Client: The target is a bacterial DUF1902 domain-containing protein, possibly just one domain of it. Its sequence: MRTLKVQALWDGEAGVWVAESDDVPGLATEAATLEELLAKLAVMVPELLEENGVALELPVELRLEATRPLVFS

The starting nanobody: QVQLVESGGGLVQAGGSLRLSCAASGSISSDNTMGWYRQAPGKQRELVATITRRGSADYADSVKGRFTISRDNAKNTVYLQMNSLKPEDTAVYYCRHREFQGLLLLSYWGQGTQVTVSS

Predicted complex (target, then binder):
Amino acid sequence: MRTLKVQALWDGEAGVWVAESDDVPGLATEAATLEELLAKLAVMVPELLEENGVALELPVELRLEATRPLVFS
Amino acid sequence: QVQLVESGGGLVQAGGSLRLSCAASGSISSDNTMGWYRQAPGKQRELVATITRRGSADYADSVKGRFTISRDNAKNTVYLQMNSLKPEDTAVYYCRHREFQGLLLLSYWGQGTQVTVSS
């Protein structure tokens, strides 16, 4: 099974999660929640892989890794 | 609908520079990404660079450090500054616009502009 890694980074000024990936060239989108981000990724990732000429055999797994800074006092 | 108009291609000597422009017009969603792909004769189209409305950019390894993508949101225009050009950069460069309207992904291509780098 092929696993595609996507990083979700929190942009605190904009209040959104920003998606990026080394496994999916050209991937860039954002959403206010991780749930919305995953919904957009489910649509965008297959289109980008097809456009980039990547032949995928199913099943393919999307691994979303979310990073958000914590502030301790 | 979105229409894309590309410009800035041409013939340049190796080591030279070109600046491509792509203006988007029509009904444009705020969650959009613009970018550039290229296709050399007999090769598959490949990604060159992308940039989100917020300015987050991504580059193909082959152009990192030489190409810079930028955009002017007021004009809905994306630019590709290409420095230190090499003969292998010779290709038709296509503008790409992707946007979400809700969860619907809409995608548009420009007609392409030729870049030729002579040795």
């Amino acid at each position: 099974m092929r696993t595609l890694k996507v990083q979700a980074l929190w942009d605190g000024e904009a209040g959104v999660w920003v998606a990026e990936s080394d496994d999916v060239p050209g991937l860039a989108t954002e959403a206010a929640t991780l749930e919305e981000l995953l919904a957009k990724l489910a649509v965008m990732v297959p289109e980008l892989l097809e456009e980039n000429g990547v032949a995928l055999e199913l099943p393919v797994e999307l691994r979303l890794e979310a990073t958000r800074p914590l502030v301790f006092s | 609908q979105v229409q894309l108009v590309e410009s800035g291609g041409g013939l340049v000597q190796a080591g030279g520079s070109l600046r491509l422009s792509c203006a988007a017009s029509g009904s444009i969603s705020s969650d959009n990404t613009m970018g550039w792909y290229r296709q050399a004769p007999g090769k598959q189209r490949e990604l060159v660079a992308t940039i989100t409305r917020r300015g987050s950019a991504d580059y193909a390894d082959s152009v990192k450090g030489r190409f810079t993508i930028s955009r002017d949101n007021a004009k809905n225009t994306v630019y590709l500054q290409m420095n230190s050009l090499k003969p292998e950069d010779t290709a038709v460069y296509y503008c790409r616009h992707r946007e979400f309207q809700g969860l619907l992904l809409l995608s548009y291509w420009g007609q392409g502009t030729q870049v030729t780098v002579s040795s």

What is the site like?

Consultant: It spans strands, loops around P25 to E30, and a helical stretch from A39 to N52 that mixes hydrophobic and charged side chains. Numbering is sequential along each chain, not an antibody scheme. Every structure and binding outcome here comes from computation, not experiment.

Client: Take the nanobody substitutions D31G, R54G and S107E. D31 hydrogen-bonds to target T29 and salt-bridges K40, R54 pairs with target D11 and E30, and S107 hydrogen-bonds to target E47.

Consultant: Predicted binding is essentially unchanged, so the parent sequence stays. The nanobody sits differently, with G31 grazing target A42 and V43, G54 making no lasting contact and E107 against target L58. The new arrangement may offset the lost salt bridges.

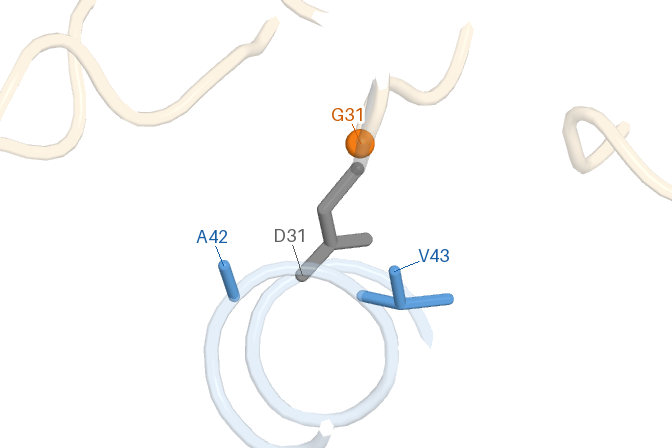
D31G near target A42 and V43, with the old binder laid onto the new pose; close-ups show old side chains gray, new ones orange and target residues blue. Dashes in these pictures mark polar contacts in a single prediction; some don't hold up in repeat predictions, and the text doesn't count them.

Client: What about T52R, R54K and L103F? T52 rests on target A28, R54 holds the acidic pair, and L103 lies against target A39.

Consultant: Computed binding goes down sharply, and the model cannot place the nanobody reliably. Larger side chains may crowd those alanines, though the contacts cannot show this.

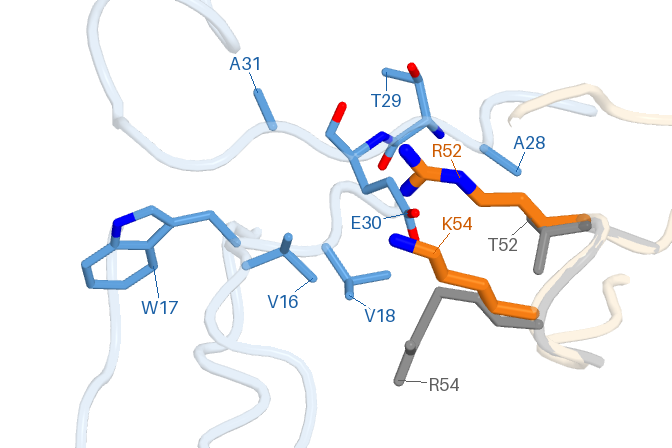
T52R and R54K overlaid on the earlier pose, near target V18, A28 and E30.

Client: And T33S, R54Y and R98L? T33 hydrogen-bonds to the target's A28 backbone, R54 reaches D11 and E30, and R98 touches target L48 and pairs with E51.

Consultant: This is predicted to impair binding greatly, leaving the orientation uncertain. Removing both arginines may weaken attraction to an acidic surface, but neither is tested alone.

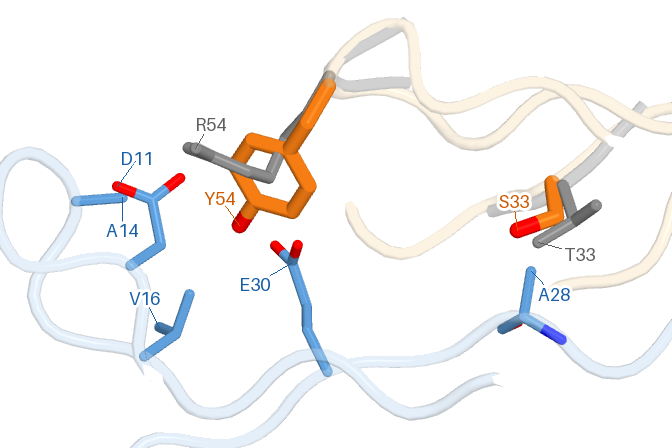
R54Y and T33S overlaid on the earlier pose, near target D11, A28 and E30.

Client: Next are T33E, R53K and L105D. T33 has its backbone bond, R53 has no regular partner, and L105 lies across target V43, M44 and E47.

Consultant: Predicted binding is much reduced, with no dependable complex. Aspartate probably suits that spot poorly, putting charge against hydrophobic side chains and beside a glutamate.

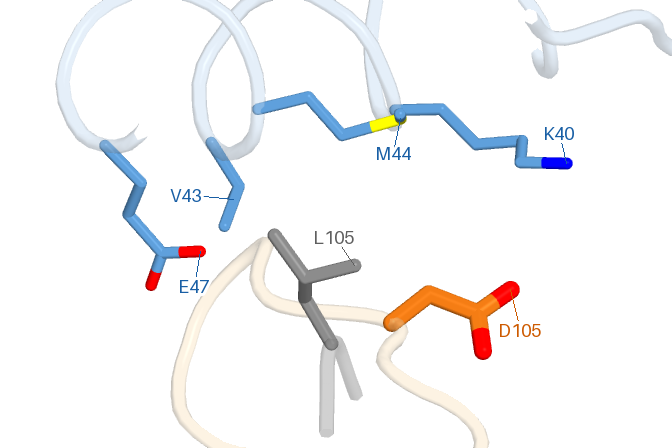
L105D with target V43, M44 and E47.

Client: How do R96N, R98K and F100D fare? Both arginines pair with target E51, while F100 covers target K40, V43 and M44.

Consultant: Computed binding falls steeply, and no docking arrangement is convincing. The variant trades an aromatic ring for an acid and removes a positive charge, plausibly weakening CDR3's hold on the helix.

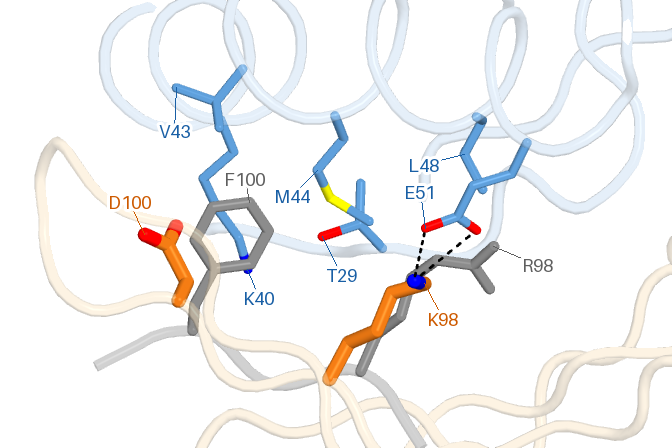
F100D and R98K with target K40, V43, M44 and E51.

Client: Consider D31E, T33L and R54K, which replace the partners of target T29 and K40, the A28 backbone, and D11 and E30.

Consultant: They are predicted to impair binding severely, and placement is unreliable. Charges are preserved, so altered reach or the loss of the nanobody's T33 hydroxyl may matter.

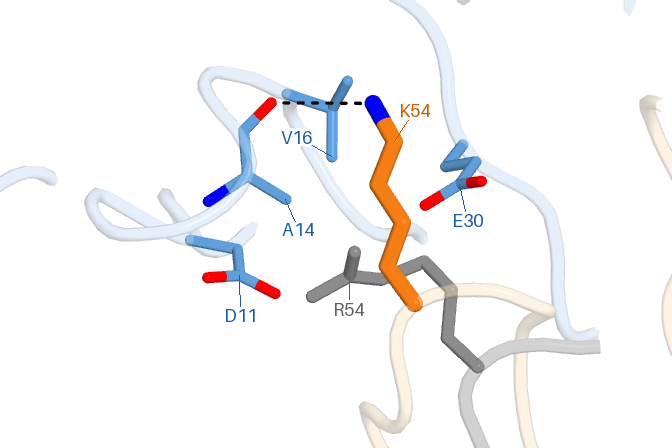
R54K with target D11, A14, V16 and E30.

Client: What of D31N, T33A and F100W? D31 pairs with target K40, T33 bonds to A28, and F100 covers the helix around V43.

Consultant: Predicted binding is greatly reduced, without a trustworthy structure. A lost charge, a lost hydroxyl or a bulkier ring could each contribute.

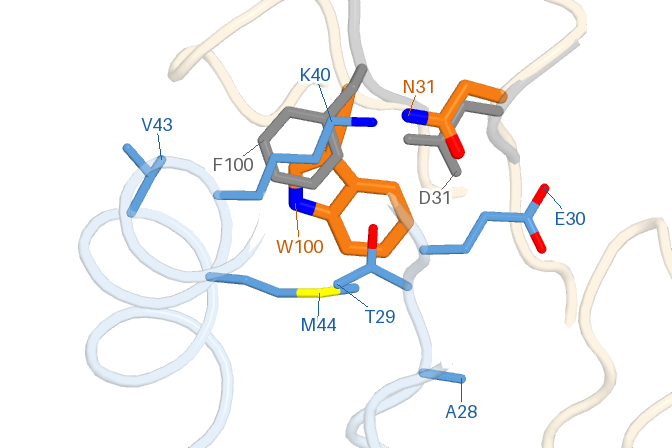
F100W and D31N overlaid on the earlier pose, near target T29, K40, V43 and M44.

Client: Now R53N, R98H and L105W. R53 lacks a partner, R98 meets target L48 and E51, and L105 meets V43, M44 and E47.

Consultant: Computed binding goes down. N53 stays unengaged, and H98 hydrogen-bonds to target E51, giving up the salt bridge and L48 contact. W105 keeps leucine's neighbors and hydrogen-bonds to target E47, which also pairs with nanobody R96. With gains alongside losses, the contacts do not clearly explain the decline.

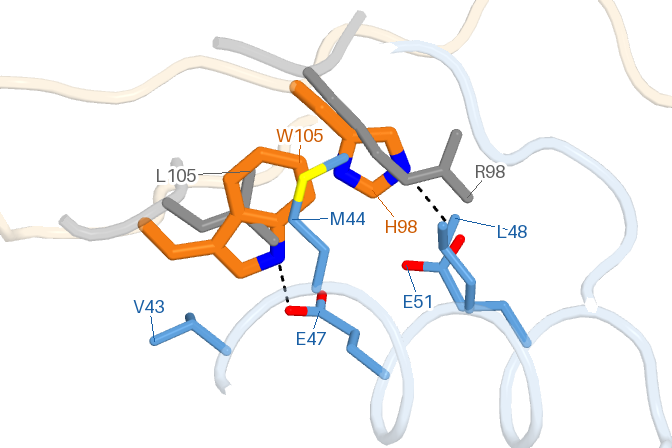
L105W and R98H with target V43, M44, E47 and E51.

Client: Suppose we take R96N, R98A and L103W. The arginines salt-bridge target E51, and L103 touches target A39.

Consultant: Predicted binding is heavily reduced, and the geometry is unresolved. CDR3 loses both positive charges facing the acidic end of the helix, a plausible cost, though tryptophan's bulk may also count.

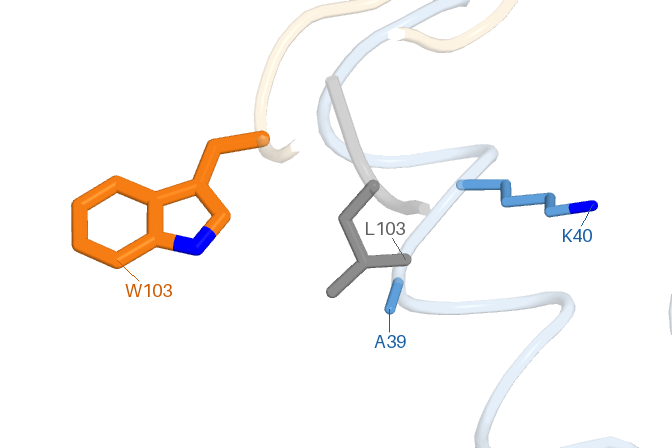
L103W overlaid on the earlier pose, near target A39 and K40.

Client: What happens with D31R, F100L and S107G? D31 and F100 both contact target K40, and S107 bonds to target E47.

Consultant: The set is predicted to impair binding, with no clear placement. Arginine could repel target K40, while leucine offers less surface than phenylalanine.

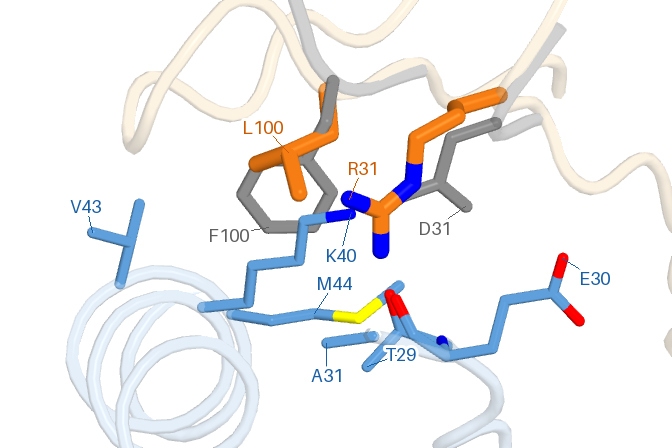
F100L and D31R overlaid on the earlier pose, near target T29, K40 and M44.

Client: And D31T, R54M and D58N? D31 and R54 form their salt bridges, while D58 only brushes target S21 and G26.

Consultant: Computed binding goes down, and the complex is poorly defined. Neutralizing the partners of target K40, D11 and E30 may hurt in this arrangement, although the glycine variant tolerates their loss in another.

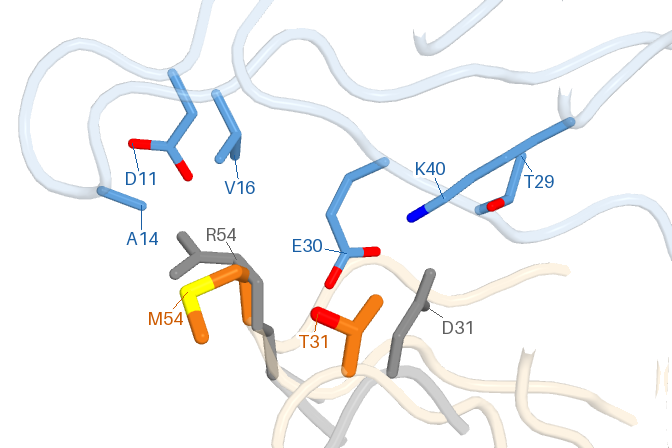
R54M and D31T with target D11, T29, E30 and K40.

Client: How about T52S, D58N and S107N? T52 sits on target A28, D58 skims S21 and G26, and S107 bonds to E47.

Consultant: Predicted binding is greatly improved, and this becomes the parent sequence. S52 keeps target A28 and adds a hydrogen bond to E30. N58 settles against target G26 and L27, bonding to the L27 backbone, while N107 retains the E47 bond.

Nanobody R54 swaps its E30 salt bridge for a backbone hydrogen bond and reaches target A14. R98 gains target E47, while L103 leaves A39 and L105 leaves E47. A closer fit to the loop is the likely benefit, since asparagine can donate hydrogen bonds that charged aspartate cannot, but no substitution is isolated.

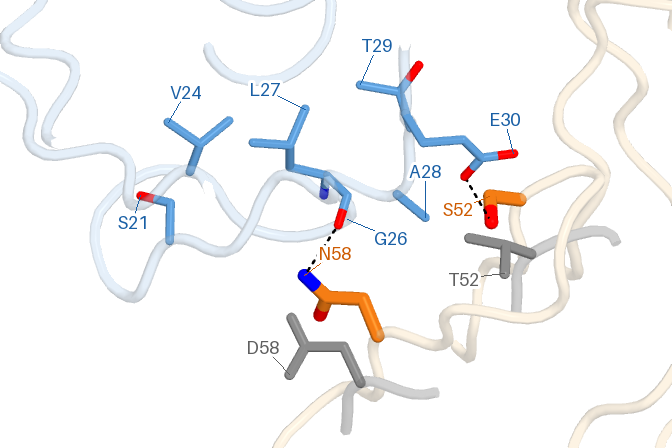
D58N and T52S with target G26, L27, A28 and E30.

Client: From there, consider S52T, N58D and R98W. S52 and N58 hold that loop, and R98 pairs with target E47 and E51 and touches L48.

Consultant: Computed binding drops a long way. T52 still bonds to target E30, D58 bonds to the G26 backbone but loses L27, and W98 lies on target M44 and L48 without salt bridges. Nanobody L105 also loses M44. Either the looser loop contact or tryptophan's bulk could be responsible.

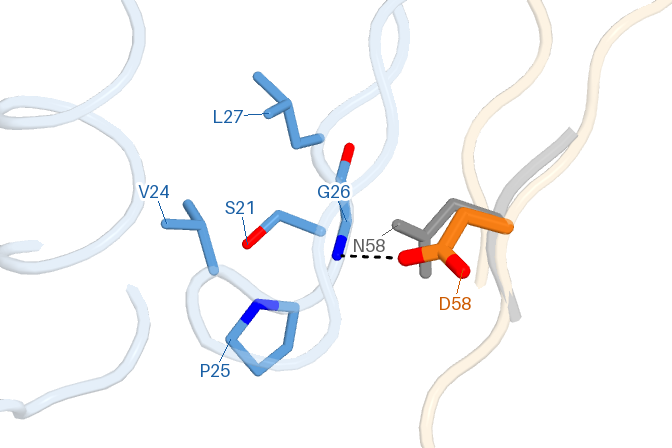
N58D with target P25, G26 and L27.

Client: What about T50I, I51V and F100Y? T50 bonds to the target's G26 backbone, I51 grazes A28, and F100 covers K40, V43 and M44.

Consultant: These are predicted to impair binding substantially. I50 touches target G26 without the hydrogen bond, and V51 remains marginal. Y100 bonds to the target's A39 and K40 backbone but leaves V43 and M44, and nanobody R98 loses L48. The new polar contacts may not repay the lost hydrophobic packing.

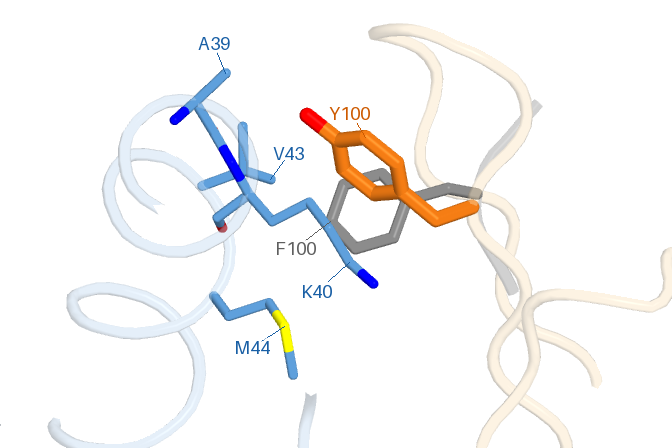
F100Y with target A39, K40, V43 and M44.

Client: Next, R98A, G102K and L105I. R98 engages target E47, L48 and E51, G102 has no stable contact, and L105 covers V43 and M44.

Consultant: Predicted binding is sharply reduced, with no reliable docking. Besides the lost arginine contacts, replacing a flexible glycine and branching close to the backbone might reshape CDR3.

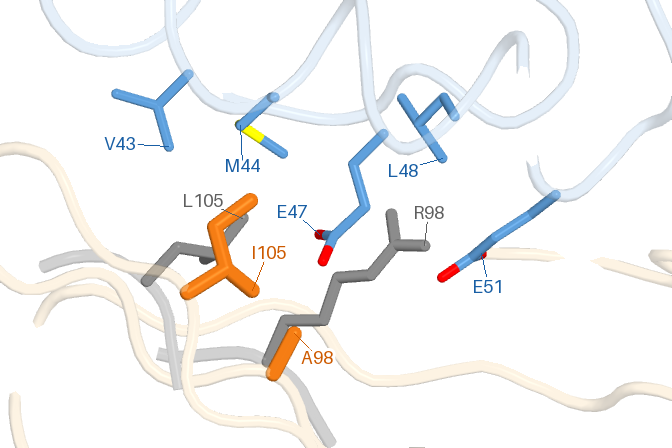
L105I and R98A overlaid on the earlier pose, near target V43, M44, E47 and E51.

Client: And T33Y, S56M and L105I? T33 bonds to target A28, S56 brushes V18 and A28, and L105 rests on V43 and M44.

Consultant: Computed binding goes far down, and the orientation is doubtful. Larger side chains may crowd target A28, though isoleucine could also contribute.

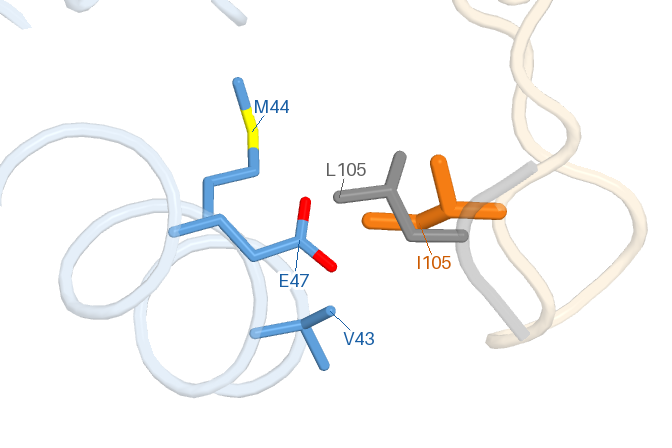
L105I with target V43, M44 and E47.

Client: What do I51V, R98L and N107D do? I51 skims target A28, R98 pairs with E47 and E51, and N107 bonds to E47.

Consultant: They are predicted to improve binding, giving a new parent sequence. V51 still grazes target A28, L98 only brushes M44 and L48, and D107 sits near the like-charged E47, so these contacts do not explain the gain. Rearrangement elsewhere might: nanobody R96 switches its salt bridge from target E51 to E47, framework R45 takes up E51 as Y37 loses its hydrogen bond there, and T33 packs against target A28. R98 thus appears dispensable in this setting.

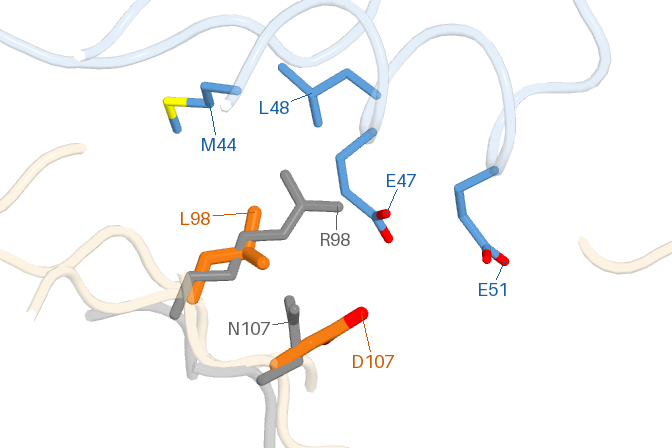
R98L and N107D with target M44, E47, L48 and E51.

Client: Consider T33M, S52W and R54Y. T33 and S52 contact target A28, S52 and R54 bond to E30, and R54 lies on A14 and V16.

Consultant: Predicted binding is greatly reduced, and the model settles on no credible complex. Bulky groups replacing small hydroxyl side chains probably fit this loop badly.

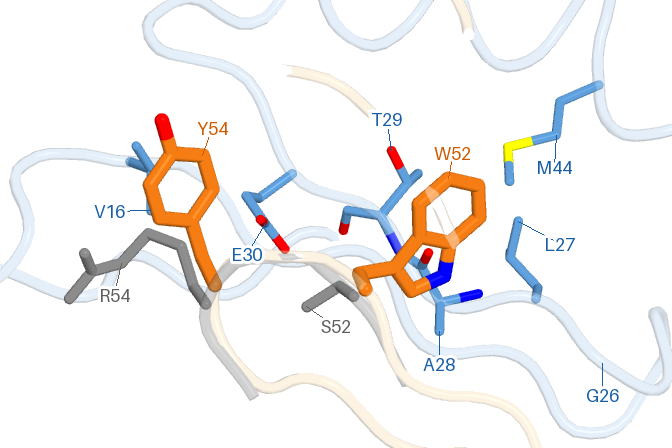
S52W and R54Y overlaid on the earlier pose, near target V16, A28 and E30.

Client: Which design comes out best?

Consultant: The one carrying I51V, T52S, D58N, R98L and S107D. Its predicted binding is much improved over the start, with a confidently modelled interface: QVQLVESGGGLVQAGGSLRLSCAASGSISSDNTMGWYRQAPGKQRELVATVSRRGSANYADSVKGRFTISRDNAKNTVYLQMNSLKPEDTAVYYCRHLEFQGLLLLDYWGQGTQVTVSS

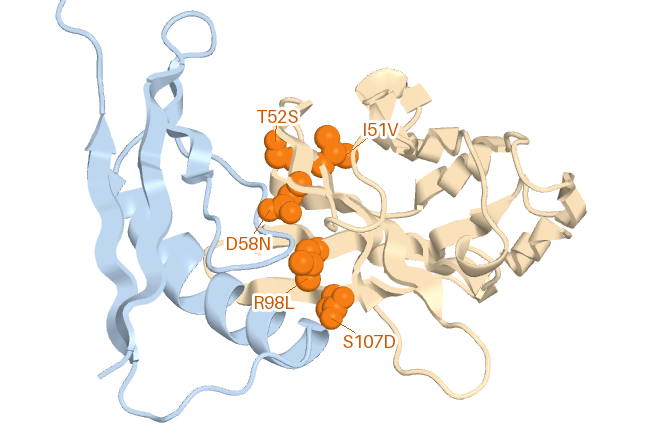
The final complex, with the target pale blue, the binder pale orange and side chains differing from the start as orange spheres.

Client: What does this target want from a binder?

Consultant: Along the target's G26 to E30 loop, the predictions favor compact hydrogen-bonding side chains: nanobody T33, T50, S52 and N58, with R54 lying across target A14, V16 and E30. On the helix, they favor hydrophobic F100 and L105 over target V43 and M44, flanked by complementary charges: nanobody D31 for target K40, R96 for E47 and R45 for E51.

They disfavor bulk near target A28, acids on the hydrophobic patch and losing both CDR3 arginines together. Every variant replacing nanobody T33 or F100 has reduced predicted binding, but substitutions always come in groups, so each positional preference remains an inference.